The target is a DUF4364 domain-containing protein from Eubacteriales.

Target sequence: MDNHTFDEGIDPGGLRSRNEIQLLVCYLLSGIDEKITRAQLCEISLDKGLANYFEINQAISDLTANGSVCSDFVDCEEYLSITEKGRSSSKTLESQLPKSIREKAINAAIKMLTLARSKRENTVEVEKLPEGGFNVTFCVSDPKAQLMRLTVFVADEMQVETVKNNFYEDPVKLYSGIIASLTV

Starting minibinder sequence: MEGFYRGLERTLDRAVAAAPPDKREAARRRAVFLKKMARQFVLHPDLGRAAEDFEQFLGNQAPHIRALEELAGTDTLFPEFRAEKRRHLN

Structure prediction before any mutation:
Amino acid sequence: MDNHTFDEGIDPGGLRSRNEIQLLVCYLLSGIDEKITRAQLCEISLDKGLANYFEINQAISDLTANGSVCSDFVDCEEYLSITEKGRSSSKTLESQLPKSIREKAINAAIKMLTLARSKRENTVEVEKLPEGGFNVTFCVSDPKAQLMRLTVFVADEMQVETVKNNFYEDPVKLYSGIIASLTV
Amino acid sequence: MEGFYRGLERTLDRAVAAAPPDKREAARRRAVFLKKMARQFVLHPDLGRAAEDFEQFLGNQAPHIRALEELAGTDTLFPEFRAEKRRHLN
């Protein structure tokens, strides 16, 4: 049993000040380049142990008050977007965030946005072959379309369980890695 | 924490029901947002600091809570939320 509590999610190299948390928020909103909701931003930060719930919500409130973040309530959601002031501060000051924190935040945002847009379960299909072995098909989808369908041969049943478990742990990593390998 | 969430949910539902008909849909939209934020709060508790953290939650959500109070024609949401805090978080 691995204990990844909030206390352990903010390690010695984690965020320590209100300024760093505010800069993280601006960095995420600048890097995403579209509106996200307060709920989504909180989920990114909590899931990767970047800041606790009230720290991130206070940072959003402070940035809205100082004009770095624009807040708009539409339908049932509070949407956040970066202003020119916030984007400029993020670009000028981004090196003040540790590189490991910046990478953690962007990876969390990519994972969250991919899954939120799709709203679909990532699935694994297993076909036992007549001659022995298995075809294992990994599907990453959104509500309208399949983003990736990847079939690999796996020789034995224990290997099937291993690849399934590794996929379920982080299916977005597999998709993103394949796209990165196939582009530039 | 499920009982605490249900108390917050009922409080929000009562406010929506109290809203005049012409403001009820806007009140419902605010309540849906506040339920989502409350759900996130109760799913990730720091149990040793839950009551203190809930006061921070109220401060951060105050514009939305006040907007719902205005739509519902009431001034009781903050006291009612604090009553739920006392009942469940001390």

Every structure and binding outcome described here is a computer prediction, not a measurement.

## Variant 1: glutamine 61 to phenylalanine

Q: Gln61, on the binder's third helix, only grazes the target's Arg38, Tyr53 and Asn57. What happens with phenylalanine in its place?

A: The modelled interface improves, and this variant becomes the incumbent, the design on which the next swap is made. Phe61 packs against all three residues, probably because its broad ring fills space that glutamine left open. Nearby, binder Asn60 gains a backbone hydrogen bond to target Ser61, while binder Gln56 loses its hydrogen bond to target Gln58.

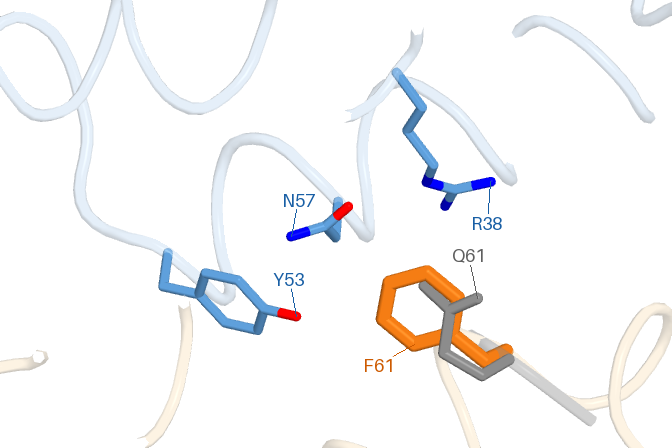
Glutamine 61 (gray) to phenylalanine (orange), with target Arg38, Tyr53 and Asn57 in blue. Throughout, dashed lines are the polar contacts of just the one model drawn; the text follows the consensus of the predictions, so the two can differ.

## Variant 2: phenylalanine 61 to isoleucine

Q: Binder Phe61 now rests against target Arg38, Tyr53 and Asn57. How does isoleucine, another hydrophobic residue, compare?

A: It underperforms badly in silico, so Phe61 stays. The binder can no longer be placed reliably on the target, suggesting that hydrophobicity alone cannot replace a large, flat ring.

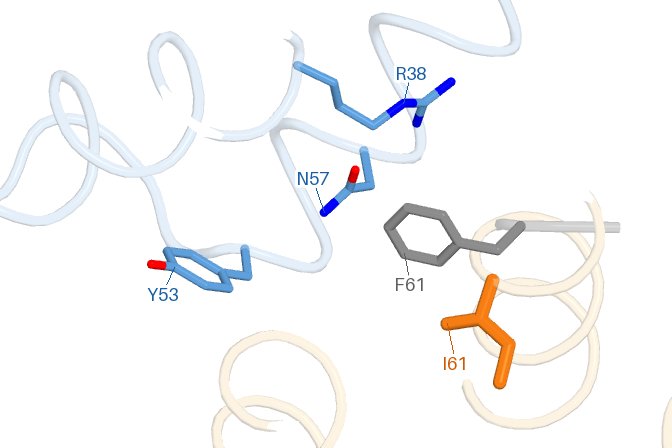
Phenylalanine 61 to isoleucine, beside target Arg38, Tyr53 and Asn57.

## Variant 3: phenylalanine 61 to asparagine

Q: All three of Phe61's target neighbours can form hydrogen bonds. What if it becomes asparagine?

A: The swap is predicted to weaken binding greatly and is dropped. No dependable bound arrangement emerges. A small amide probably cannot cover the surface that the ring does.

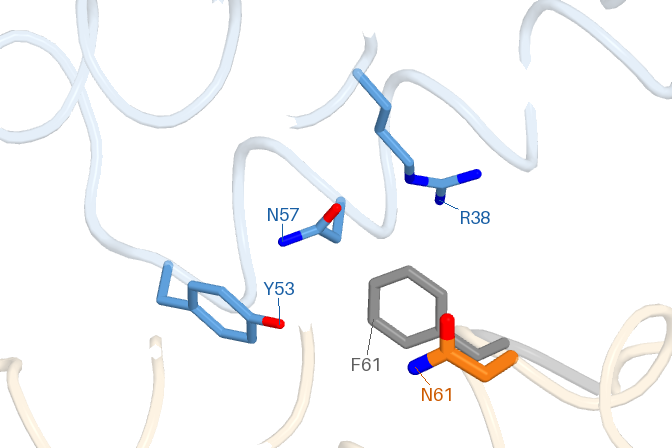
Phenylalanine 61 to asparagine, overlaid on the incumbent's pose, with target Arg38, Tyr53 and Asn57.

## Variant 4: phenylalanine 33 to valine

Q: On the binder's second helix, Phe33 lies against target Phe73, Cys76, Glu77 and Glu78. How does valine fare there?

A: The modelled interface deteriorates sharply, and Phe33 is kept. The binder's position becomes uncertain. Valine is likely too short to span this patch, and its branched side chain is also less suited to a helix.

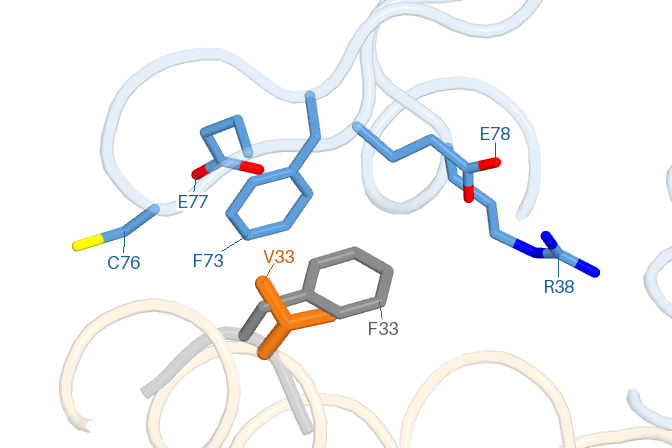
Phenylalanine 33 to valine, overlaid on the incumbent's pose, with target Arg38, Phe73, Cys76, Glu77 and Glu78.

## Variant 5: proline 45 to valine

Q: Pro45, in the binder's second helix, makes no consistent contact with the target. What does a swap to valine do?

A: This variant outperforms the incumbent in silico and replaces it. Val45 has no consistent target contact either, but binder Gln40 now packs against target Tyr53. Proline restricts the backbone and lacks an amide hydrogen, so removing it may let the helix settle better.

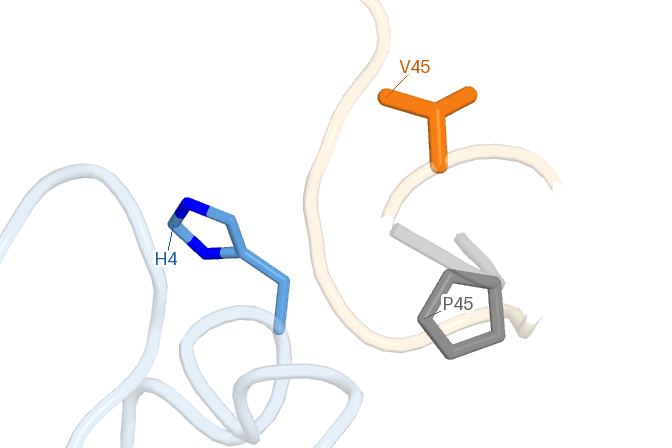
Proline 45 to valine, with target His4.

## Variant 6: arginine 29 to tyrosine

Q: Arg29, on the binder's second helix, lies against Asp75 and Cys76 in a target loop and forms a salt bridge with Asp75. What follows from a swap to tyrosine?

A: Predicted binding is much weaker, so Arg29 remains. Tyr29 touches both loop residues but makes no salt bridge, and binder Asn60 loses a hydrogen bond to target Gln58. The missing charge may contribute, though the shape changes too.

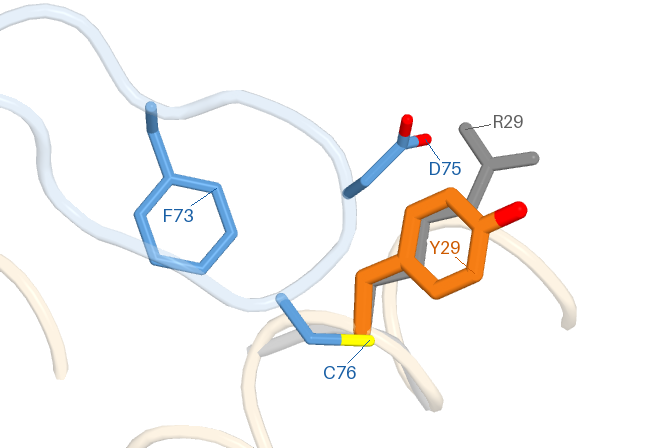
Arginine 29 to tyrosine, near target Phe73, Asp75 and Cys76.

## Variant 7: methionine 37 to glutamate

Q: Met37, on the binder's second helix, contacts target Arg38 and Ala39, and its backbone hydrogen bonds to target Tyr53. How does glutamate compare?

A: The swap is predicted to strengthen binding and joins Phe61 and Val45 in the incumbent. Glu37 keeps the backbone bond and adds a side-chain hydrogen bond to Tyr53. Pairing a carboxylate with the tyrosine hydroxyl seems to outweigh the losses: methionine's packing, binder Gln40's bond to the target Ala39 backbone, and the packing of binder Phe33 and Lys36 against target Glu77.

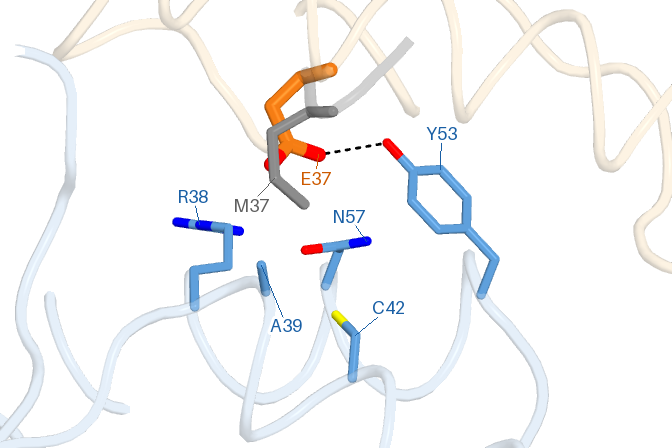
Methionine 37 to glutamate, among target Arg38, Ala39, Cys42, Tyr53 and Asn57.

## Variant 8: arginine 29 to lysine

Q: In this incumbent, binder Arg29 touches target Asp75 and Cys76 without a salt bridge. What about lysine, which carries the same charge?

A: It underperforms by a wide margin in silico and is set aside. Lys29 keeps both contacts and even forms a salt bridge with Asp75, while binder Gln40 loses its packing against target Tyr53. Since tyrosine and lysine both fall short, arginine's flat guanidinium group may matter more than charge alone.

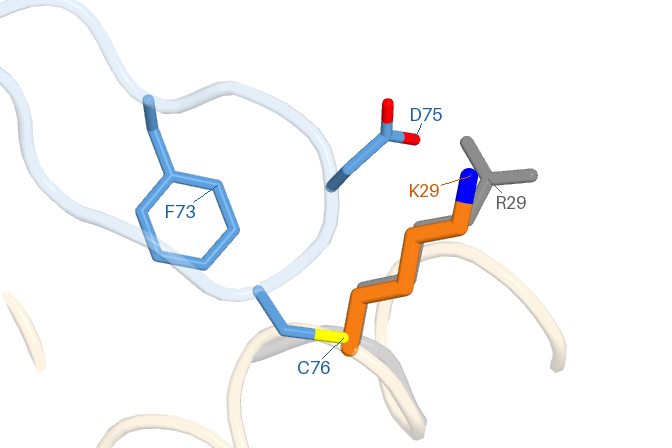
Arginine 29 to lysine, with the incumbent overlaid on the variant's pose, near target Phe73, Asp75 and Cys76.

## Variant 9: phenylalanine 61 to aspartate

Q: Binder Phe61 currently leans on target Asn57 and the positively charged Arg38. What does a negatively charged aspartate do here?

A: The modelled interface deteriorates markedly, leaving Phe61 in place. Asp61 does form a salt bridge with Arg38, but the ring's packing is gone, as is binder Glu37's backbone bond to target Tyr53. Together with isoleucine and asparagine, this points to a preference for a broad aromatic face.

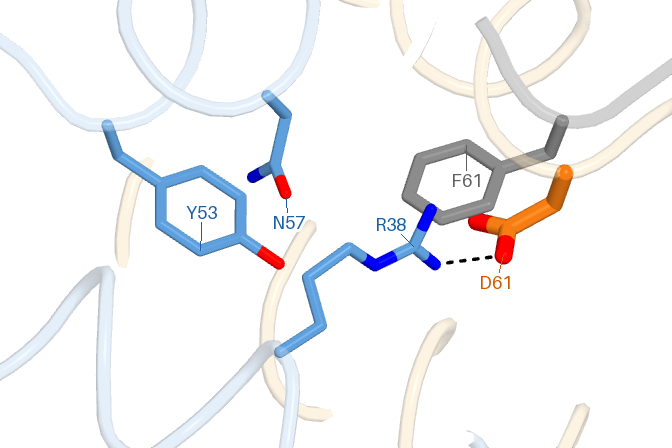
Phenylalanine 61 to aspartate, beside target Arg38, Tyr53 and Asn57.

## Variant 10: histidine 64 to threonine

Q: His64, on the binder's third helix, sits against target Glu78 and hydrogen bonds to it. Can threonine fill that role?

A: Binding is predicted to weaken greatly, and His64 stays. The variant has no trustworthy placement on the target. Threonine can donate a hydrogen bond, but it may be too short to reach Glu78.

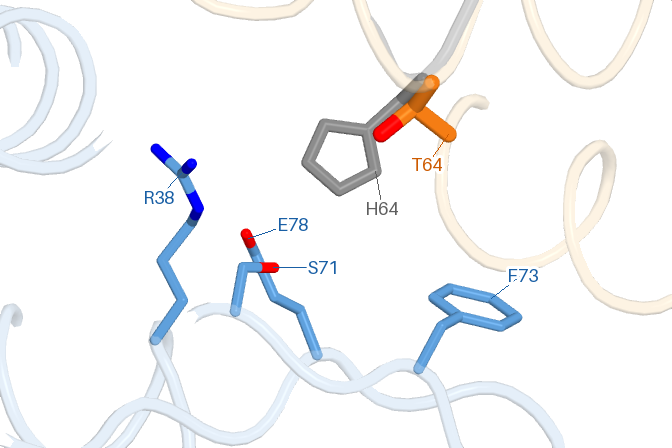
Histidine 64 to threonine, overlaid on the incumbent's pose, with target Arg38, Ser71, Phe73 and Glu78.

## Variant 11: arginine 30 to leucine

Q: Arg30, on the binder's second helix, rests on Phe73 in a target strand. How does leucine do against that ring?

A: In silico it underperforms heavily, so the incumbent stands. Leu30 still touches Phe73, and the contacts do not explain the drop. One possibility is that arginine's positive charge attracts the aromatic face in a way leucine cannot.

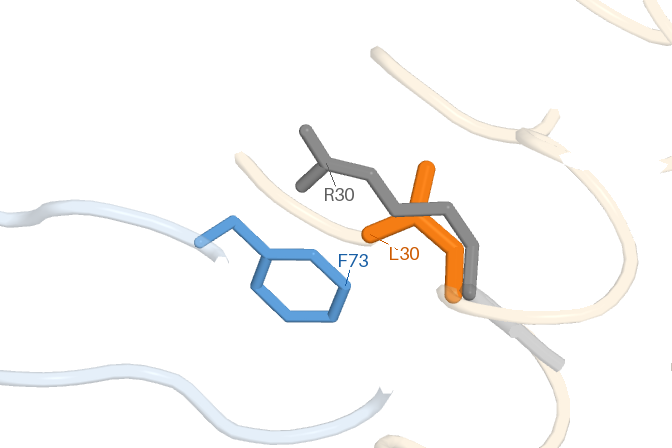
Arginine 30 to leucine, next to target Phe73.

## Variant 12: alanine 51 to serine

Q: Ala51, in a binder loop, just brushes target Phe54. What comes of adding a hydroxyl by swapping it to serine?

A: The modelled interface deteriorates severely, and Ala51 is retained. Ser51 contacts target Phe6, and other contacts rearrange. Binder Phe33 and Phe41 gain packing, but Glu37 loses its side-chain bond to target Tyr53 and Phe61 loses target Asn57. The loop change may nudge the binder into a poorer fit.

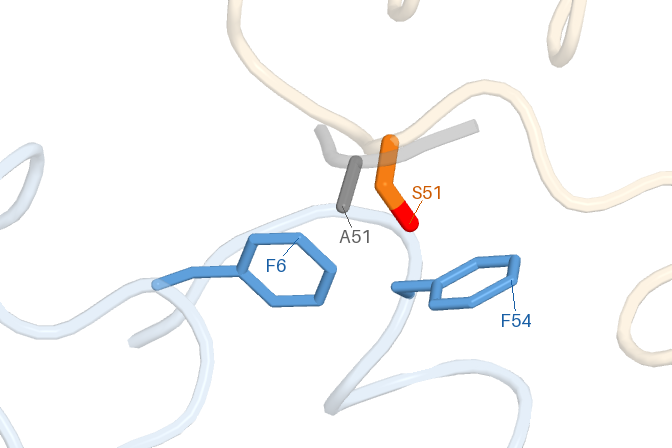
Alanine 51 to serine, with target Phe6 and Phe54.

## Variant 13: histidine 44 to asparagine

Q: His44, on the binder's second helix, nestles against target Leu46 and Tyr53. What changes with asparagine?

A: The swap is predicted to weaken binding and is not carried forward. Asn44 keeps Tyr53 but loses Leu46. Binder Glu37 also loses its hydrogen bonds to Tyr53, although binder Phe33 and Lys36 gain contacts around target Cys76. Histidine's ring probably helps seat this end of the helix.

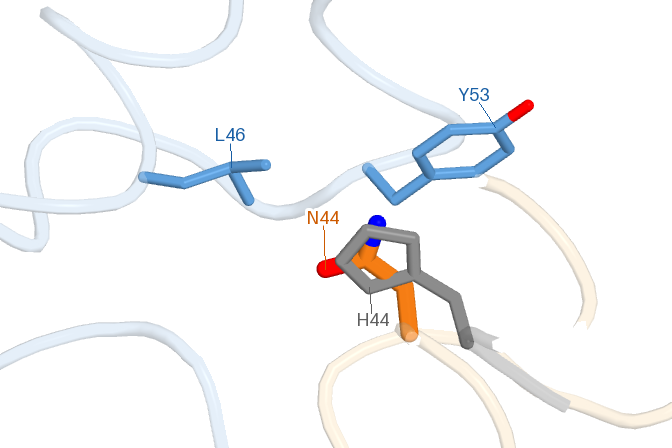
Histidine 44 to asparagine, beside target Leu46 and Tyr53.

## Variant 14: glutamate 37 to aspartate

Q: Binder Glu37 hydrogen bonds to target Tyr53 through both backbone and side chain. How does aspartate, one carbon shorter, compare?

A: It underperforms in silico, so Glu37 stays. Asp37 only skims target Arg38 and Tyr53, and the hydrogen bonds disappear. Glutamate's advantage therefore seems to depend on reach and not simply on negative charge.

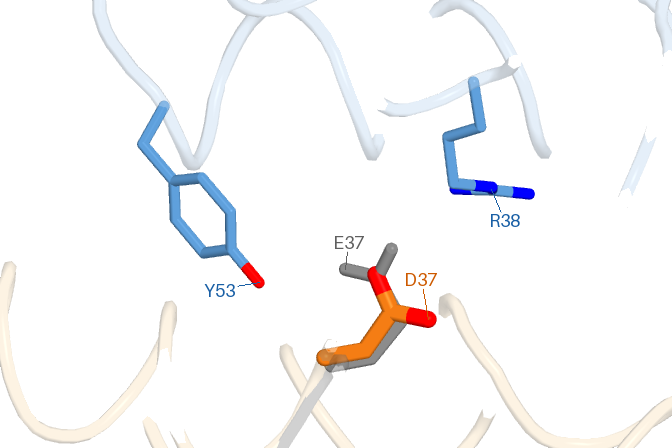
Glutamate 37 to aspartate, near target Arg38 and Tyr53.

## Variant 15: asparagine 60 to leucine

Q: Asn60, on the binder's third helix, meets Asn57, Gln58 and Ser61 on a target helix. What is the effect of leucine?

A: Predicted binding weakens, and the incumbent keeps Asn60. Leu60 contacts target Phe54, Asn57 and Gln58, and its backbone hydrogen bonds to Ser61, but binder Phe61 loses its packing against Asn57. Leucine may suit this mostly polar patch less well, or it may crowd the neighbouring ring.

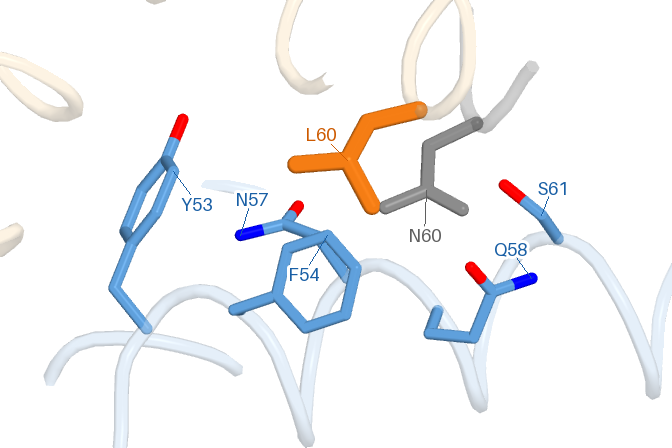
Asparagine 60 to leucine, with target Tyr53, Phe54, Asn57, Gln58 and Ser61.

## Variant 16: valine 32 to leucine

Q: Val32, on the binder's second helix, touches target Cys76. What happens with the larger leucine?

A: The modelled interface deteriorates steeply, and Val32 is kept. Leu32 still touches Cys76, and binder Phe41 gains packing against target Tyr53, so the contacts offer no clear explanation. There may be little room for extra bulk beside the target loop.

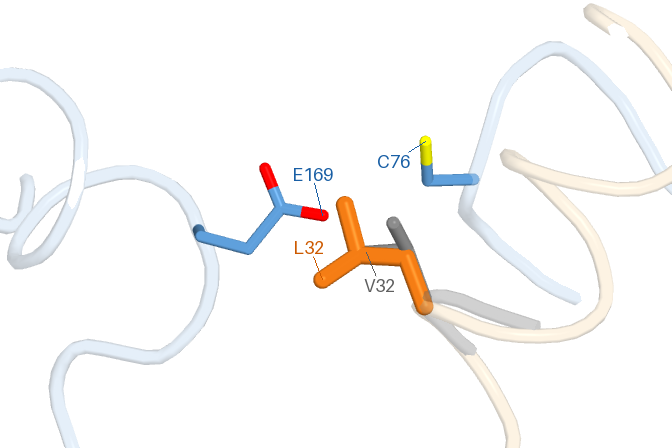
Valine 32 to leucine, with the incumbent overlaid on the variant's pose, showing target Cys76 and Glu169.

## What this target wants from a binder

The best design carries three swaps: glutamine 61 to phenylalanine, proline 45 to valine and methionine 37 to glutamate. It far outperforms the starting design in silico, and its interface is predicted with confidence.

Final sequence: MEGFYRGLERTLDRAVAAAPPDKREAARRRAVFLKKEARQFVLHVDLGRAAEDFEQFLGNFAPHIRALEELAGTDTLFPEFRAEKRRHLN

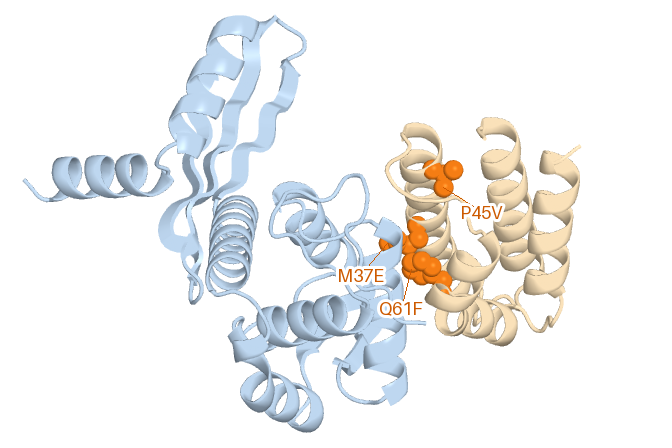
The final complex, with the target in pale blue, the binder in pale orange and the side chains that differ from the start as orange spheres.

The predictions favor a binder whose second and third helices cover two patches on the target. At the helical patch around target Arg38, Tyr53 and Asn57, they favor an aromatic ring at binder position 61 and a glutamate at 37, long enough to hydrogen bond to Tyr53. Histidine at 44 reaches target Leu46, and a polar asparagine at 60 is preferred to leucine.

At the strands and loop from target Phe73 to Glu78, they favor arginines at binder positions 29 and 30, a compact valine at 32, phenylalanine at 33 and a histidine at 64 that hydrogen bonds to Glu78. Away from the main contacts, valine is preferred to proline at 45, and alanine to serine at 51.

The swaps to avoid, by these predictions, are those that trade the rings at 33, 44, 61 or 64 for smaller side chains. Seemingly mild changes also deserve caution, including lysine at 29, leucine at 32 and aspartate at 37. A new salt bridge is not enough reason to keep a swap: Lys29 and Asp61 each form one, yet both are predicted to weaken binding greatly.